# Side-chain replacements in a nanobody against 8-oxo-dGTP diphosphatase

The surface that the nanobody covers combines a helix near the target's C-terminus, the loop that follows it, and neighbouring strands with a loop of their own. It is rich in hydrophobic side chains, with charged residues among them. The target is an 8-oxo-dGTP diphosphatase from an Acidobacteriota bacterium. All structures and binding effects described here are predicted by computation, and none is measured in a laboratory.

Target sequence: MTQAEIVVALIVNVEGRFLFQKRHALNPVMPNLWELPGGKKESDETSLEGVKREVLEELGISGLDWEPILPSLEPQQGEGRFLGLYRTRFEGTFITSLSWGWFTAAEALRLQLPDLTRELISDLLPGT

Starting nanobody: QVQLVESGGGLVQAGGSLRLSCAASGRTDGIANMGWFRQAPGKEREFVAVVYLITGATDYAHSVKGRFTISRDNAKNTVYLQMNSLKPEDTAVYYCAVRRFFRADKSYQYWGQGTQVTVSS

This is the structural model for those sequences.
């Protein structure tokens, strides 16, 4: 079974809110769940190149300064998936065909999230 | 592998202040939070303060809230604990600890050697 190598972008604004997008209702995978920008890393790119490509494709933005949080892909609990994680600050306009919003980590935990995304966001705040 | 080195402990009179430092080195990517714990002789180790590195969120034990402040310097991978209005009850060995992302057991994986804080009346 081929392990998926996923790259994820933590795009944060000046208020400390993260950009989330809502998956299309007709998406065959996890429809209507909220997600952070990102996707599968391609075999011919680094994780940084992958996050830049996904953000350009999904939001139409480029030229951002990326901070590596987890630049080496690591196994995820129970799934065998790998995750690369980068953070950037962004103020401006972007283009997307999806519903979107800016949420604090606490607000994001109240959204309908995929398990991996919820685990990530949960690591950003004190428990309970 | 992360190595943690505490500094700044010492002897201080009640009502005084100290600032502890914890420098992280080695593999410092993937750190979710850094915290301070303490252990007085004959007592269990207890939580003191934590800072979450991505959000800057903090939390404190009730016994130190309002007197202690945790902060960080991302450029130096260093976390500080400013301890004000110190009481004899604050006397303990203070430990810095790191927790990495995606740890199901909520444990802290890396610990410093500890630094002694002694508050005399």
């Amino acid at each position: 079974m081929t392990q998926a190598e996923i790259v994820v972008a933590l795009i944060v604004n000046v208020e400390g809110r993260f950009l989330f997008q809502k998956r299309h209702a007709l998406n065959p995978v996890m429809p209507n769940l909220w997600e952070l920008p990102g996707g599968k890393k391609e075999s011919d790119e680094t994780s940084l190149e992958g996050v830049k490509r996904e953000v350009l494709e999904e939001l139409g933005i480029s030229g951002l300064d990326w901070e590596p949080i987890l630049p080496s892909l690591e196994p995820q609990q129970g799934e065998g998936r790998f995750l690369g994680l980068y953070r950037t600050r962004f103020e401006g306009t972007f283009i997307t065909s999806l519903s979107w919003g800016w949420f604090t980590a606490a607000e994001a935990l109240r959204l309908q999230l995929p398990d991996l995304t919820r685990e990530l966001i949960s690591d950003l705040l004190p428990g309970t | 592998q992360v190595q943690l080195v505490e500094s700044g402990g010492g002897l201080v009179q009640a009502g005084g202040s100290l600032r502890l430092s914890c420098a992280a080195s080695g593999r410092t990517d993937g750190i979710a939070n850094m915290g301070w714990f303490r252990q007085a002789p004959g007592k269990e180790r207890e939580f003191v303060a934590v800072v979450y590195l991505i959000t800057g969120a903090t939390d404190y034990a009730h016994s130190v809230k309002g007197r202690f402040t945790i902060s960080r310097d991302n450029a130096k991978n260093t976390v500080y604990l400013q301890m004000n209005s110190l009481k004899p009850e604050d006397t303990a060995v203070y430990y810095c600890a790191v927790r990495r992302f995606f740890r199901a057991d909520k444990s802290y994986q890396y610990w410093g050697q500890g630094t002694q804080v002694t508050v005399s009346s």

Numbering is sequential along each chain and follows no antibody scheme. Each mutant carries one replacement in the nanobody and is compared with the incumbent, the best design up to that point.

## The binding loops along the target helix

The first mutant changes alanine 32 to glutamine in CDR1, where the alanine only grazes target Asp123. It is far inferior by the score. The glutamine lies against Asp123 and hydrogen-bonds to its backbone, so the new contacts do not explain the loss. One possibility is that a long polar side chain is costly to accommodate here.

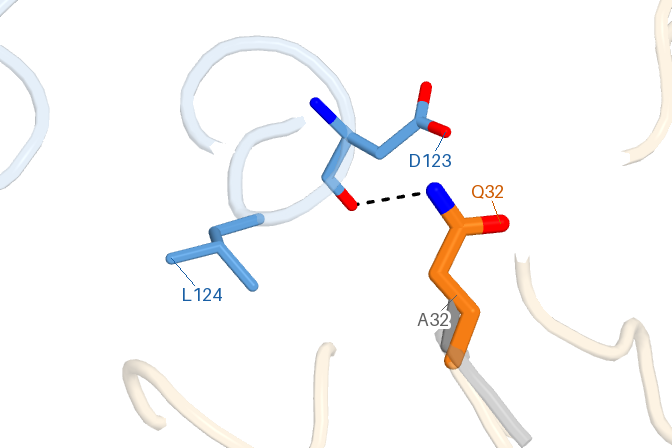
Alanine 32 to glutamine beside target Asp123 and Leu124, with the old side chain gray, the new one orange and target residues blue. Throughout, dashed lines are the polar contacts of just the one model drawn; the text goes by what most predictions agree on, which may be fewer bonds.

In CDR3, Phe101 rests against target Ile69, Leu120, Asp123 and Leu124. Changing phenylalanine 101 to proline is predicted to weaken binding. Proline keeps only Leu124, and the pose shifts. Binder Asp29 and Thr55 find new contacts, but others are lost, including the backbone hydrogen bond from binder Gly30 to target Ile69. The aromatic ring probably bridges strand and helix in a way that a short, rigid proline cannot.

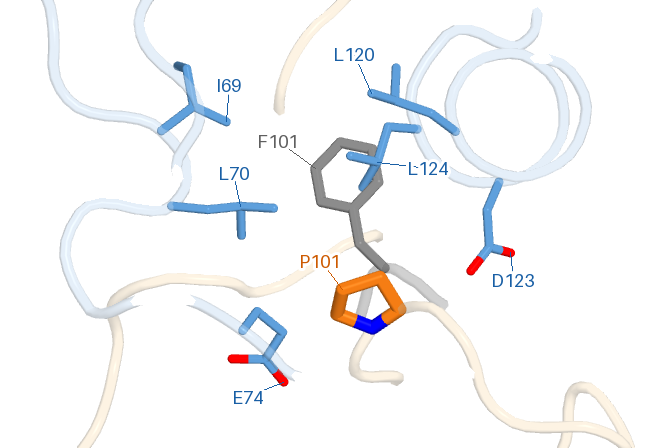
Phenylalanine 101 to proline, with target Ile69, Leu120, Asp123 and Leu124.

The next replacement is tyrosine 52 to isoleucine in CDR2. The tyrosine lies along target Asp123 through Pro126 and hydrogen-bonds to the Leu125 backbone. Predicted binding weakens sharply. Isoleucine still reaches Leu124, Leu125 and Pro126 but loses Asp123 and the hydrogen bond, while binder Thr55 loses its hold on Leu124. The larger ring may both cover this stretch and keep the neighbouring part of CDR2 seated.

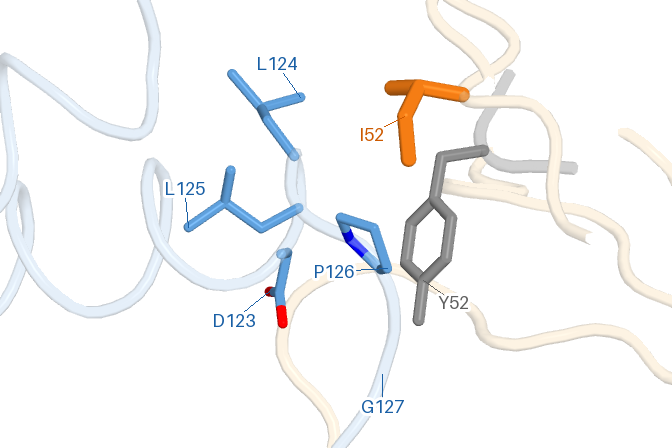
Tyrosine 52 to isoleucine, with target Asp123, Leu124, Leu125 and Pro126.

Binder Phe102, in CDR3, contacts target Leu70, Gln76, Leu83, Glu119 and Leu120, and its backbone hydrogen-bonds to Asp123. The mutant with phenylalanine 102 changed to alanine is inferior by a wide margin. Only the backbone bond survives, and the pose moves. A methyl group is probably too small to fill this largely hydrophobic site.

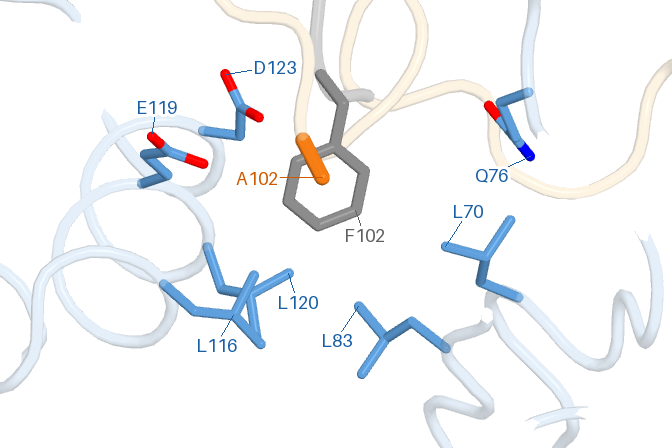
Phenylalanine 102 to alanine, with target Leu70, Gln76, Leu83, Glu119, Leu120 and Asp123.

## The target strands and the Glu74 loop

Changing isoleucine 54 to valine shortens a CDR2 side chain that meets target Phe18, Ile69, Arg87 and Leu124, at a position whose backbone hydrogen-bonds to Arg87. The mutant is superior by the score and becomes the incumbent. Valine keeps the hydrogen bond and the hydrophobic partners, giving up only the packing against Arg87. The smaller branched side chain may fit with less crowding.

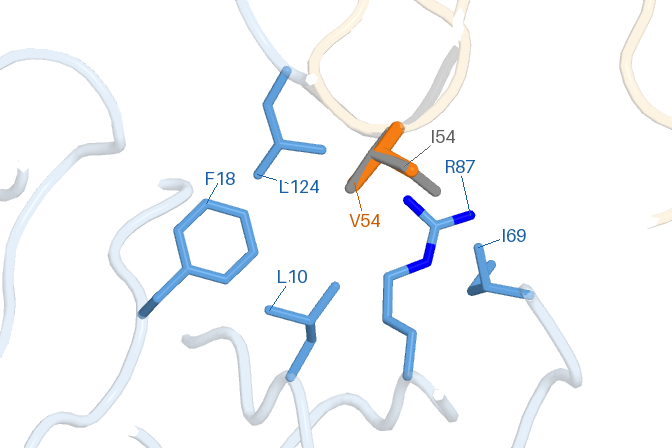
Isoleucine 54 to valine, with target Phe18, Ile69, Arg87 and Leu124.

In CDR1, Asp29 touches target Pro71 and sits near the like charge of Glu74. Changing aspartate 29 to leucine is predicted to weaken binding greatly. Leucine contacts Pro68 as well as Pro71, and binder Arg99 gains a salt bridge to target Asp123. However, binder Arg27 loses its salt bridge to Glu74, and binder Phe102 loses Gln76. The aspartate may help to organize CDR1, which could outweigh any repulsion.

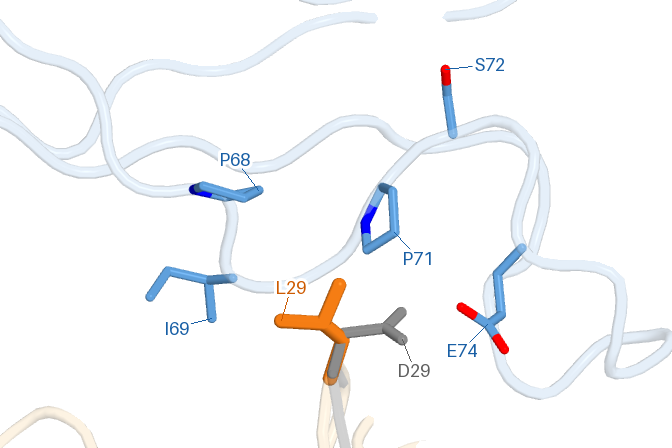
Aspartate 29 to leucine, with target Pro68, Pro71 and Glu74.

Binder Arg100, in CDR3, also forms a salt bridge with target Glu74. With arginine 100 changed to asparagine, the design is far inferior by the score. The mutant cannot be placed on the target with confidence, so there are no reliable contacts to compare, and the loss cannot be assigned to the missing salt bridge.

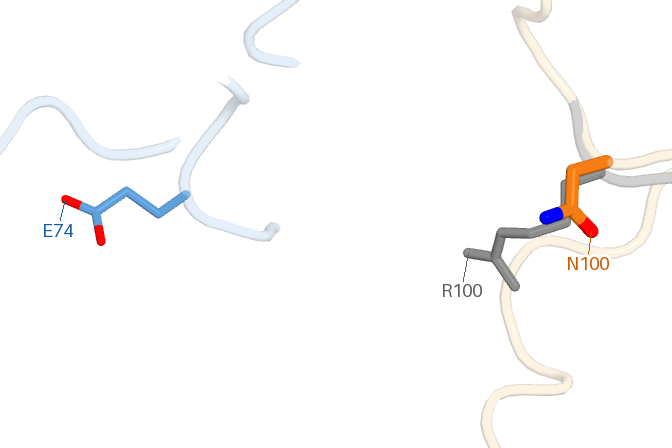
Arginine 100 to asparagine, with target Glu74.

The next mutant changes glycine 30 to glutamine in CDR1, where the glycine forms a backbone-to-backbone hydrogen bond with target Ile69. A large drop in binding strength is predicted. Glutamine lies against Leu70, but the backbone bond is gone. Glycine, having no side chain, probably allows a close approach or a loop shape that glutamine does not.

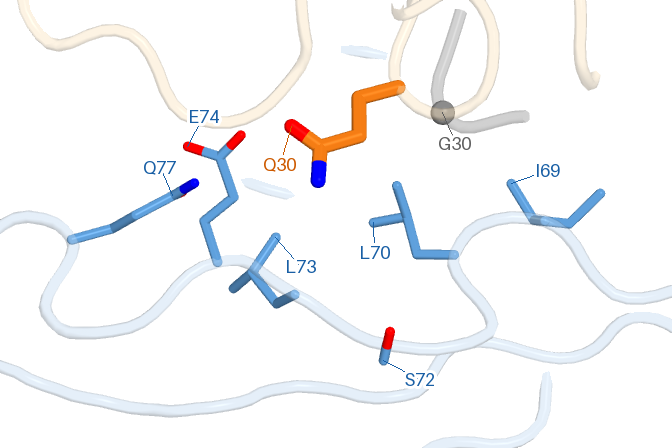
Glycine 30 to glutamine, with target Ile69, Leu70 and Leu73.

Changing glycine 30 to tryptophan puts a large ring at the same point of contact with target Ile69. This mutant is inferior by the score. The backbone bond is again absent, and the ring merely brushes Leu73. Binder Phe102 trades target Gln76 for Pro75, and binder Arg27 loses Glu74, which suggests that the disturbance spreads beyond the replaced residue.

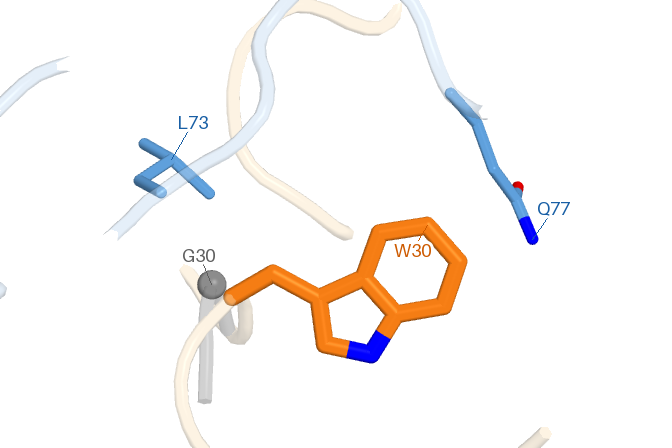
Glycine 30 to tryptophan, with the old binder laid onto the new pose and target Leu73 and Gln77 drawn.

Changing glycine 30 to threonine places a small, branched side chain at this backbone pairing with target Ile69. It is predicted to weaken binding severely. Threonine contacts Leu73, the bond to Ile69 disappears, and binder Phe102 loses target Gln76. Since bulky tryptophan costs less than threonine or glutamine, size does not order these results. Their shared feature, and the likely cause, is the lost backbone pairing.

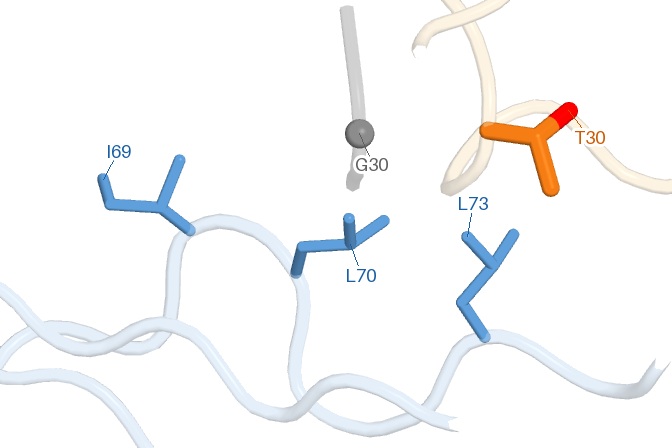
Glycine 30 to threonine, with target Ile69, Leu70 and Leu73.

## The target helix and the loop that follows

In CDR2, Ala57 makes only glancing contact with target Leu124, Leu125 and Pro126. Changing alanine 57 to isoleucine is predicted to strengthen binding, and this mutant, which retains Val54, becomes the incumbent. Isoleucine settles against Pro126. Its longer nonpolar side chain probably covers a part of the proline ring that alanine scarcely reaches.

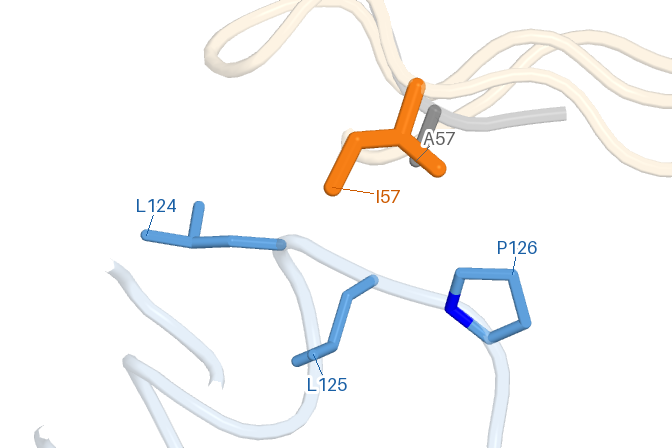
Alanine 57 to isoleucine, with target Leu124, Leu125 and Pro126.

The next replacement is phenylalanine 102 to leucine. In the incumbent, this ring touches target Leu116 in addition to Leu70, Gln76, Leu83, Glu119 and Leu120. The two designs are comparable by the score, so phenylalanine stays. Leucine keeps Leu116, Glu119, Leu120 and the backbone bond to Asp123 but gives up the other partners. Together with the alanine result, this suggests that hydrophobic bulk against the helix matters more than aromaticity.

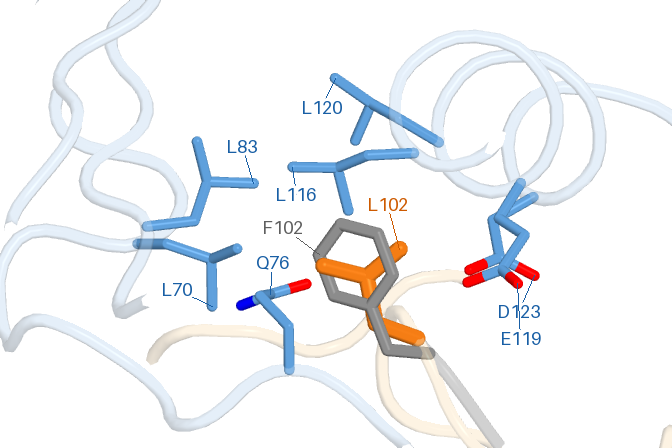
Phenylalanine 102 to leucine, with target Leu70, Leu83, Leu116, Glu119 and Leu120.

## Loop positions around the contact surface

Binder Asp105, in CDR3, has no consistent contact with the target. Changing aspartate 105 to glycine leaves predicted binding essentially unchanged and is not carried forward. Glycine makes no lasting contact either. Binder Lys106 loses its salt bridge to target Asp123, which suggests that this pair contributes little.

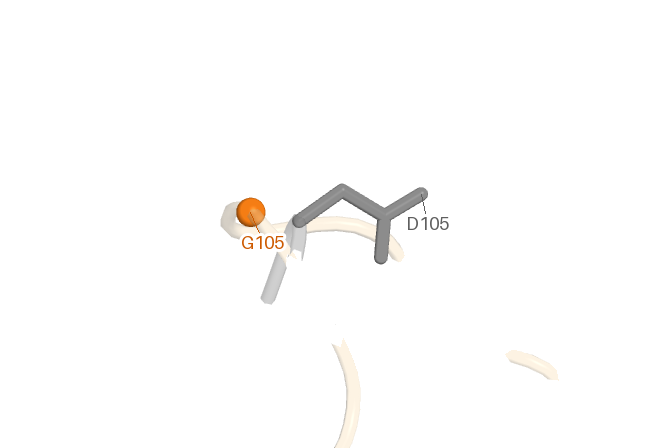
Aspartate 105 to glycine, with no target residue close enough to be drawn.

The adjacent replacement, alanine 104 to proline, also involves a residue without a regular target partner. The mutant is level with the incumbent by the score, and alanine is kept. Proline likewise stays clear of the target, and the loop apparently tolerates its restricted backbone.

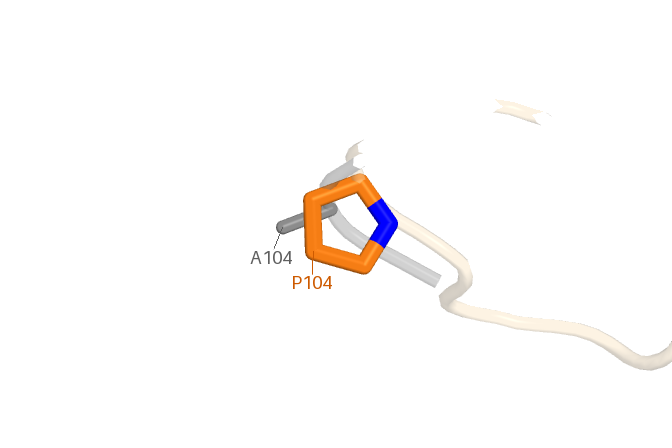
Alanine 104 to proline, with no target residue near enough to be drawn.

Changing isoleucine 57 to glutamine puts a polar side chain where the incumbent rests against target Pro126. The mutant is inferior by the score. Glutamine only skims Leu125 and Pro126. As both alanine and glutamine fall short of isoleucine, the site appears to reward nonpolar bulk rather than length alone.

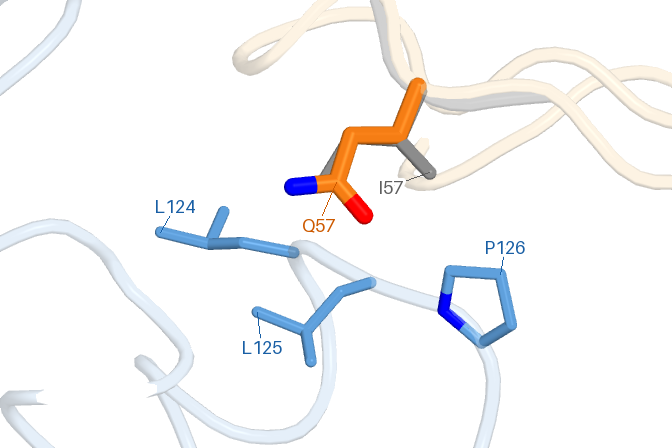
Isoleucine 57 to glutamine, with target Leu124, Leu125 and Pro126.

Binder Asn33, at the end of CDR1, has no persistent target contact. Changing asparagine 33 to proline is predicted to weaken binding drastically. No reliable placement on the target emerges, so contacts offer no explanation. Proline lacks a backbone amide hydrogen and restricts the chain, and it may distort the structure that supports the binding loops.

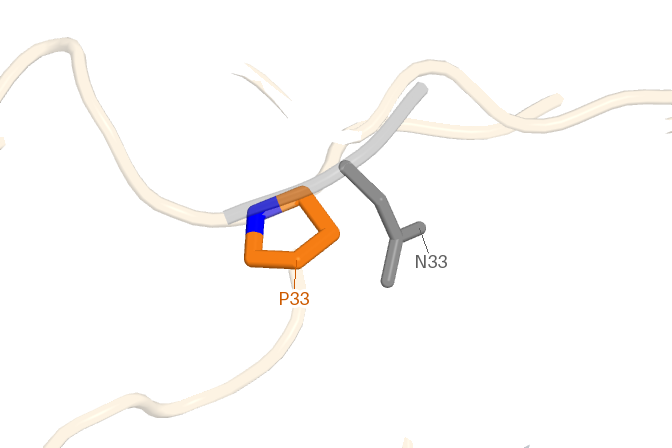
Asparagine 33 to proline, with no target residue close enough to be drawn.

Changing arginine 100 to glutamate reverses the charge of a binder residue that forms a salt bridge with target Glu74. Predicted binding is about the same, and arginine is retained. Glutamate makes no stable contact with the target, so the salt bridge appears dispensable. Loss of positive charge therefore does not account for the asparagine result, which remains unexplained.

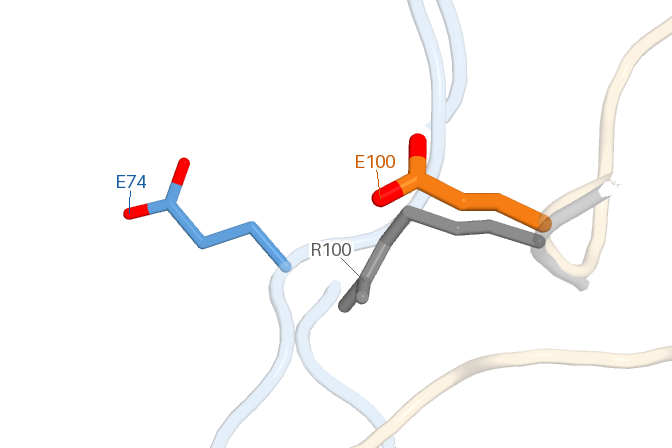
Arginine 100 to glutamate, with target Glu74.

## The resulting design

The best design carries two replacements, both in CDR2: isoleucine 54 to valine and alanine 57 to isoleucine. It is superior to the starting nanobody by the score, and its interface is predicted with confidence.

Final nanobody: QVQLVESGGGLVQAGGSLRLSCAASGRTDGIANMGWFRQAPGKEREFVAVVYLVTGITDYAHSVKGRFTISRDNAKNTVYLQMNSLKPEDTAVYYCAVRRFFRADKSYQYWGQGTQVTVSS

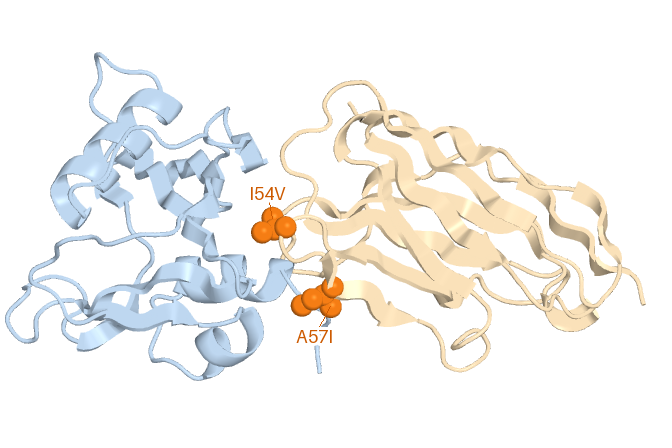
The whole final complex, with the target pale blue, the binder pale orange and the side chains that differ from the start as orange spheres.

## What the target asks of a binder

The predictions favor hydrophobic coverage of the target helix and its neighbouring strands. Binder Phe101 spans target Ile69, Leu120 and Leu124, while position 102 needs a sizeable nonpolar side chain, either phenylalanine or leucine, against Leu116, Glu119 and Leu120. Tyrosine is favored at binder position 52, along target Asp123 through Pro126. Its hydrogen bond to Leu125 is absent from the final model, so its shape may matter more than that bond.

Elsewhere in CDR2, the predictions favor a compact valine at position 54, against target Phe18, Ile69 and Leu124, and isoleucine at position 57, against Pro126. In CDR1 they favor glycine at position 30, whose backbone pairs with target Ile69, along with the original Asp29 and Ala32.

The replacements to avoid are any of the tested side chains at binder position 30, leucine at 29, glutamine at 32 or 57, isoleucine at 52, proline at 33 or 101, asparagine at 100 and alanine at 102. Positions 104 and 105 tolerate the changes tried, and the salt bridges from Arg100 and Lys106 can each be lost with little predicted effect. Overall, the predictions favor well-fitted nonpolar side chains and preserved backbone pairing over charge matching.